# Side-chain swaps in a minibinder against PAI 1

The target was protease synthase and sporulation negative regulatory protein PAI 1, from Bacillota.

Target sequence: MNGSSFLVHEMDYTGGTVTEDIQLRNYKASDYPEYKKLYEDSFSEMRDSLGLPRECCKSYDELASLSDSIFILEENSCILGSVAIYGNEIDDLLVAEGYRNNGYGRRLLRYAVEYLQKRNAERIFLHAADVNEKAVAMYLRNGFVITYSEKMR

Starting binder sequence: MDLSREFELNVEGYRFTLRPDEGEVVVRDREGNTLRLRLRPERVEHNGVPSIRFIVEVGGREVEAIIPVNADFLDEYKLIKRFFTAILEAIR

All structures were computer models, and every effect on binding was predicted from them rather than measured.

## Variant 1: L74R

Swapping L to R at position 74, in the binder's first helix, was predicted to diminish binding sharply. The leucine had rested against target V8, H127 and A128, whereas the arginine variant could not be placed reliably. A long, charged side chain probably suited this largely nonpolar patch poorly. The starting design remained the running best.

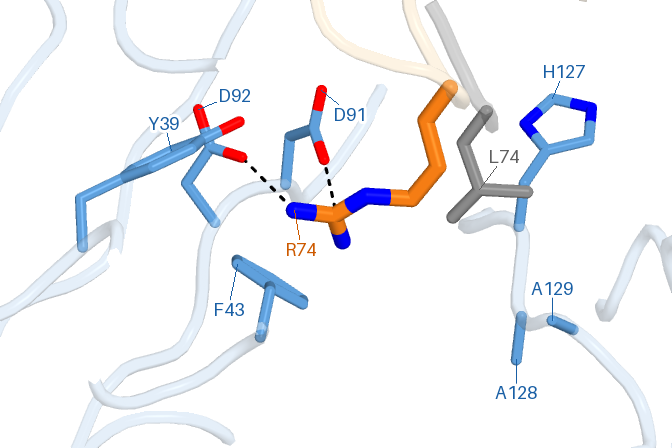
L74R near target D91, H127 and A128, with the old side chain gray, the new one orange and target residues blue. Throughout, dashed lines are the polar contacts of just the one model drawn; some don't hold up in repeat predictions, and the text doesn't count them.

## Variant 2: F7M and L9N

Two swaps in the first strand, F to M at position 7 and L to N at position 9, underperformed in silico and were dropped. Both original residues had touched target M152, and binder L9 also met target E150. Lost nonpolar contact was a plausible cause, but the new binding arrangement was uncertain and neither swap was tested alone.

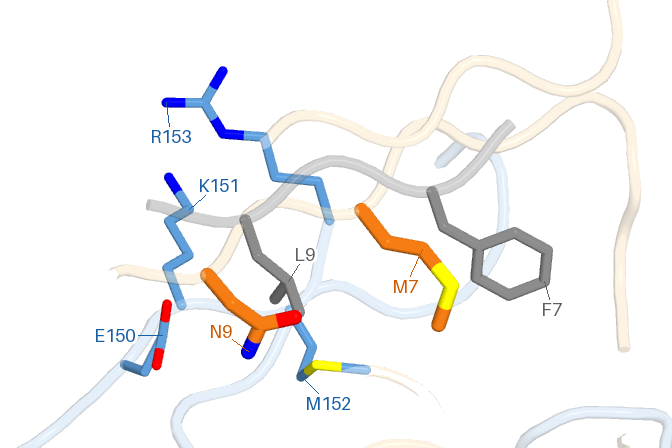
F7M and L9N beside target E150, M152 and R153.

## Variant 3: V49R

With V to R at position 49, in the sixth strand, the design was predicted to bind far better. Valine had reached only target S59. Arginine kept that contact, lay along target K58, hydrogen-bonded to the backbone of C56 and formed a salt bridge with E62. Its length and charge apparently suited this polar stretch, and the variant became the running best.

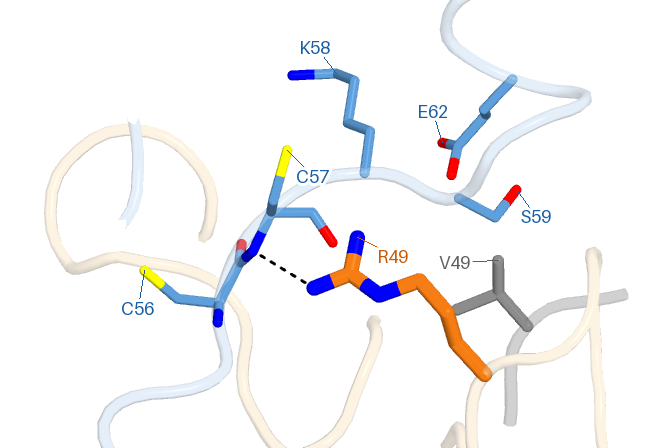
V49R with target C56, K58, S59 and E62.

## Variant 4: L74F and E76W

Combining L to F at position 74 with E to W at position 76 was far inferior by the score, and neither was kept. In the first helix, L74 had fitted against target V8, H127 and A128, and E76 against target M152. The larger rings may have crowded the interface, although no dependable model of the complex emerged to show this.

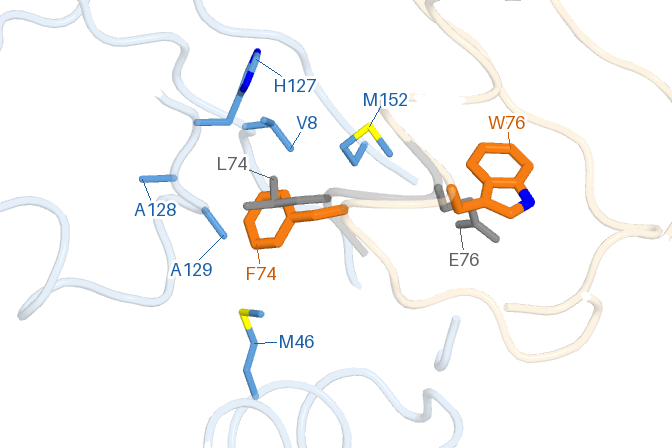
L74F and E76W among target V8, H127, A128 and M152.

## Variant 5: R5E and F73V

Together, R to E at position 5, in a loop, and F to V at position 73, in the first helix, outperformed the running best in silico. Binder R5 had only grazed the like-charged target R153, while E5 formed a salt bridge with it and touched target M1. Binder E76 also paired with that arginine.

Phenylalanine had contacted target F6, V8, A129 and M152, of which valine retained only F6. Better charge matching, reduced bulk or both could have explained the gain. Both swaps were carried forward.

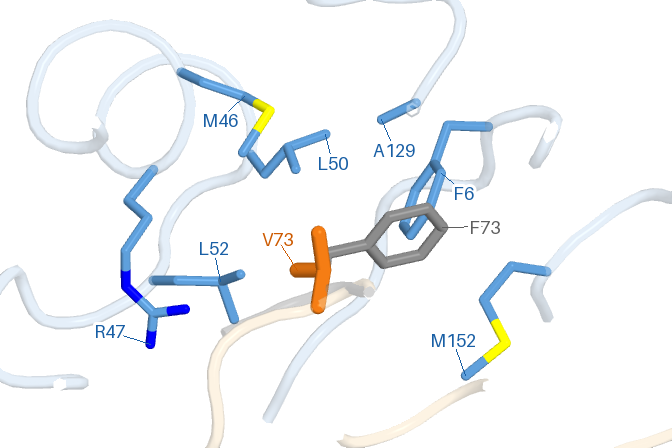
F73V near target F6, M46, A129 and M152.

## Variant 6: A71Q and D72W

The loop swaps A to Q at position 71 and D to W at position 72 were expected to hurt binding greatly. Position 71 kept its backbone hydrogen bond to target R47. Aspartate had leaned on target Y39, and tryptophan added F43, M46, R47 and a backbone hydrogen bond with C56.

Although the binder's first strand also gained contacts, R49 lost its bond to target C56, and L74 and K78 lost some packing. The bulky ring may have displaced useful interactions. The pair was discarded.

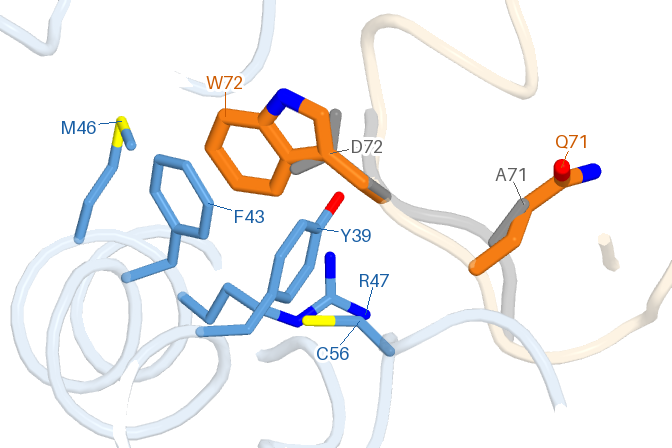
A71Q and D72W with target Y39, F43, M46, R47 and C56.

## Variant 7: F7Y and L74P

A variant carrying F to Y at position 7 and L to P at position 74 was predicted to bind far worse and was set aside. Binder F7 had met target M152, and L74 target V8, H127, A128 and A129. The new contacts could not be assigned with confidence. Proline, which tends to distort helices and lacks leucine's reach, was the likelier cause, though it was not isolated.

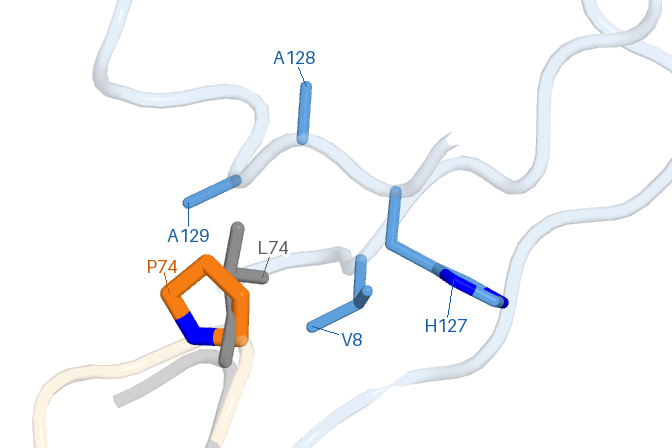
L74P beside target V8, H127, A128 and A129.

## Variant 8: D72N

Changing D to N at position 72 left predicted binding about the same. The loop aspartate had touched target Y39. Asparagine hydrogen-bonded to it and reached target F43, while binder V73 gained contact with target M46. These additions brought no clear benefit, so aspartate stayed.

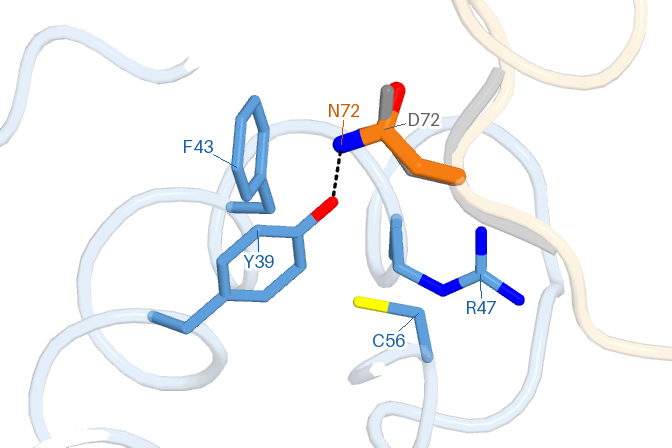
D72N near target Y39 and F43.

## Variant 9: N10L

The first-strand swap N to L at position 10 was roughly neutral by the score and was not adopted. Leucine gave up a side-chain hydrogen bond to target E150 but preserved the backbone one, suggesting that the side-chain bond mattered little.

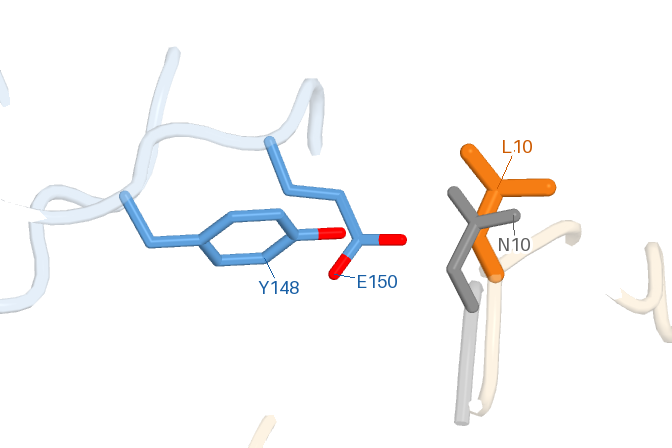
N10L alongside target Y148 and E150.

## Variant 10: L74Q

On its own, L to Q at position 74 underperformed heavily in silico. Leucine had nestled against target V8, H127, A128 and A129, and the glutamine variant found no convincing placement. Because the two side chains are similar in size, the result pointed to a need for nonpolar character. Leucine was retained.

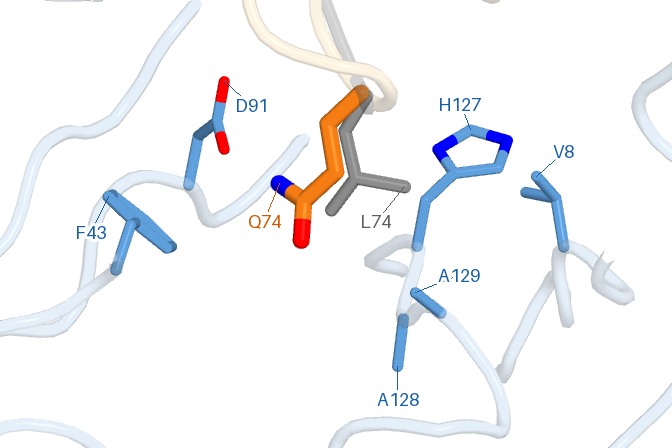
L74Q laid onto the earlier design's pose, with target V8, H127, A128 and A129.

## Variant 11: N70Y and A71M

Predicted binding hardly moved after N to Y at position 70 and A to M at position 71, both in a loop. Tyrosine kept asparagine's contact with target P53 and added E55, while methionine preserved the backbone bond to target R47. Binder R49 lost its bond to target C56 and its contact with S59, perhaps cancelling any gain. The running best was unchanged.

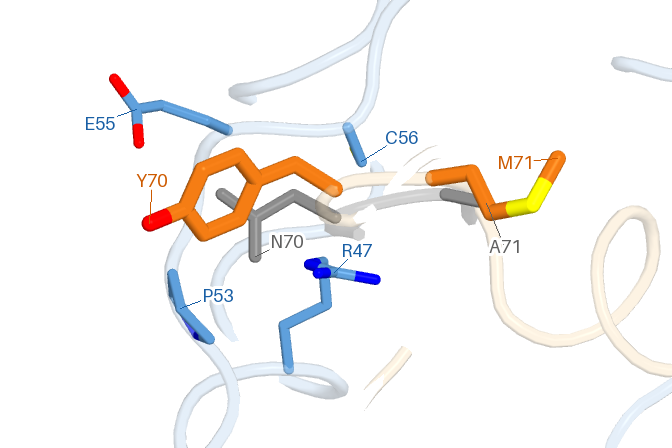
N70Y and A71M near target R47, P53 and E55.

## Variant 12: F7Y and N47W

Pairing F to Y at position 7 with N to W at position 47 was predicted to boost binding. Tyrosine, like phenylalanine, lay against target M152. In the loop, tryptophan kept asparagine's backbone bond to target S59 and contact with E62, and extended over D61 and S65.

Broader coverage of that target helix may have outweighed the lost salt bridges of binder E5 and R49 and the lost contact between L74 and target A129. Neither swap could be credited alone, and both entered the running best.

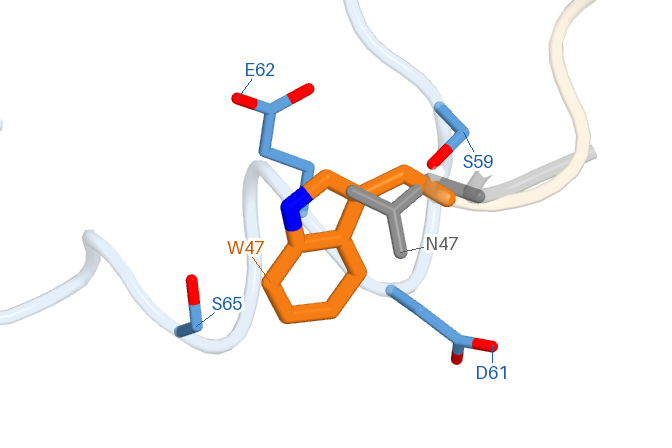
N47W with target S59, D61, E62 and S65.

## Variant 13: E76D

Shortening E to D at position 76, in the first helix, was inferior by the score. Glutamate had lain against target M152 and formed a salt bridge with R153. Aspartate only brushed the methionine and lost the bridge, and binder R49 lost its bond to target C56. With charge unchanged, reach seemed to be the issue. Glutamate stayed.

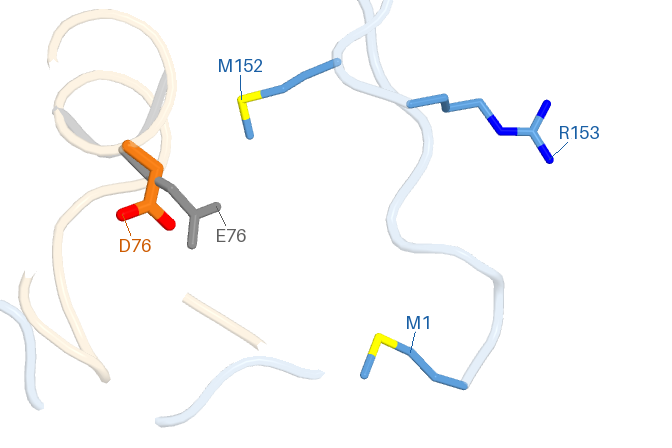
E76D beside target M152 and R153.

## Variant 14: L9R and K78R

The swaps L to R at position 9 and K to R at position 78 were expected to hurt binding and were not kept. In the strand, R9 traded leucine's contact with target E150 for a hydrogen bond to the backbone of M152, which binder Y7 no longer touched. In the helix, R78 preserved lysine's salt bridges with target E89 and D91 but lost contact with H127. Poorer packing at either site could have been responsible.

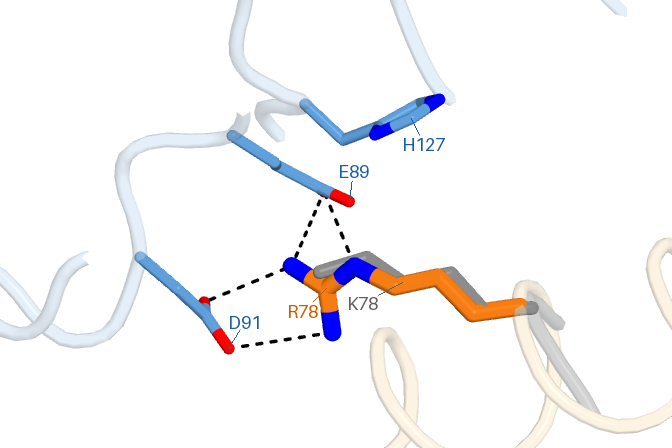
K78R with target E89, D91 and H127.

## Variant 15: V73Y

With V to Y at position 73, the design was predicted to bind worse, so valine remained. Valine had touched only target F6, while tyrosine also reached M46 and A129. Binder D72 gained a hydrogen bond to target Y39 but came close to the like-charged D92. The ring may have shifted the helix and adjoining loop unfavorably, consistent with the earlier gain when phenylalanine was one of the residues replaced.

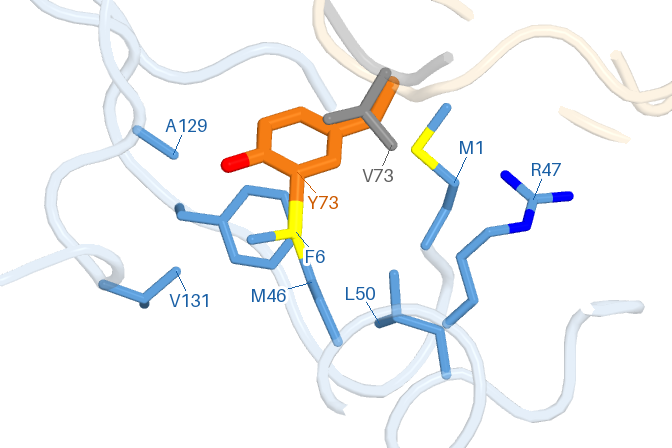
V73Y among target F6, M46 and A129.

## The final design and what the target favors

Variant 12 was the best overall, carrying R5E, F7Y, N47W, V49R and F73V. It was predicted to bind far better than the start, with a confidently modelled interface.

Final binder sequence: MDLSEEYELNVEGYRFTLRPDEGEVVVRDREGNTLRLRLRPERVEHWGRPSIRFIVEVGGREVEAIIPVNADVLDEYKLIKRFFTAILEAIR

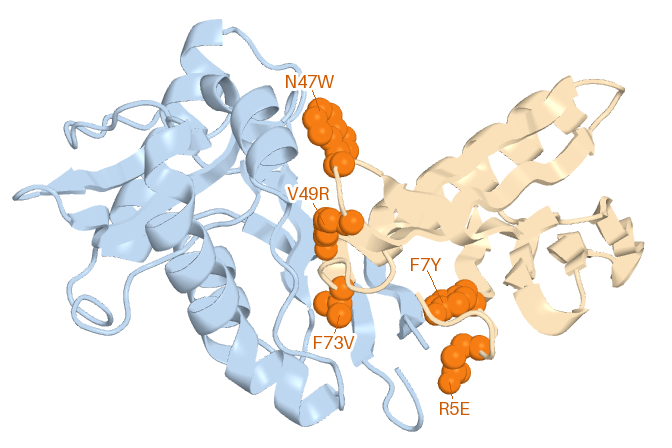
The final complex, with the target pale blue, the binder pale orange and side chains that differ from the start as orange spheres.

The predictions favored an interface centered on the binder's first helix, with leucine at 74 against target V8, H127 and A128, and a compact valine at 73. Around them, binder E76 reached target R153, K78 paired with target E89 and D91, and the unvaried Y77 and K81 engaged target E150. Beyond the helix, arginine at 49 gave the clearest gain, along the target's C56 to S59 loop. Glutamate at 5, tyrosine at 7 and tryptophan at 47 were favored as parts of paired swaps.

The predictions argued against polar or charged residues at 74, tyrosine at 73 and a shorter acid at 76. Paired swaps also cautioned against proline or phenylalanine at 74, polar residues at 9 and tryptophan at 72. Extra contacts from binder positions 70 to 72 brought no predicted gain, so preserving the existing fit appeared to matter more there than covering more of the target.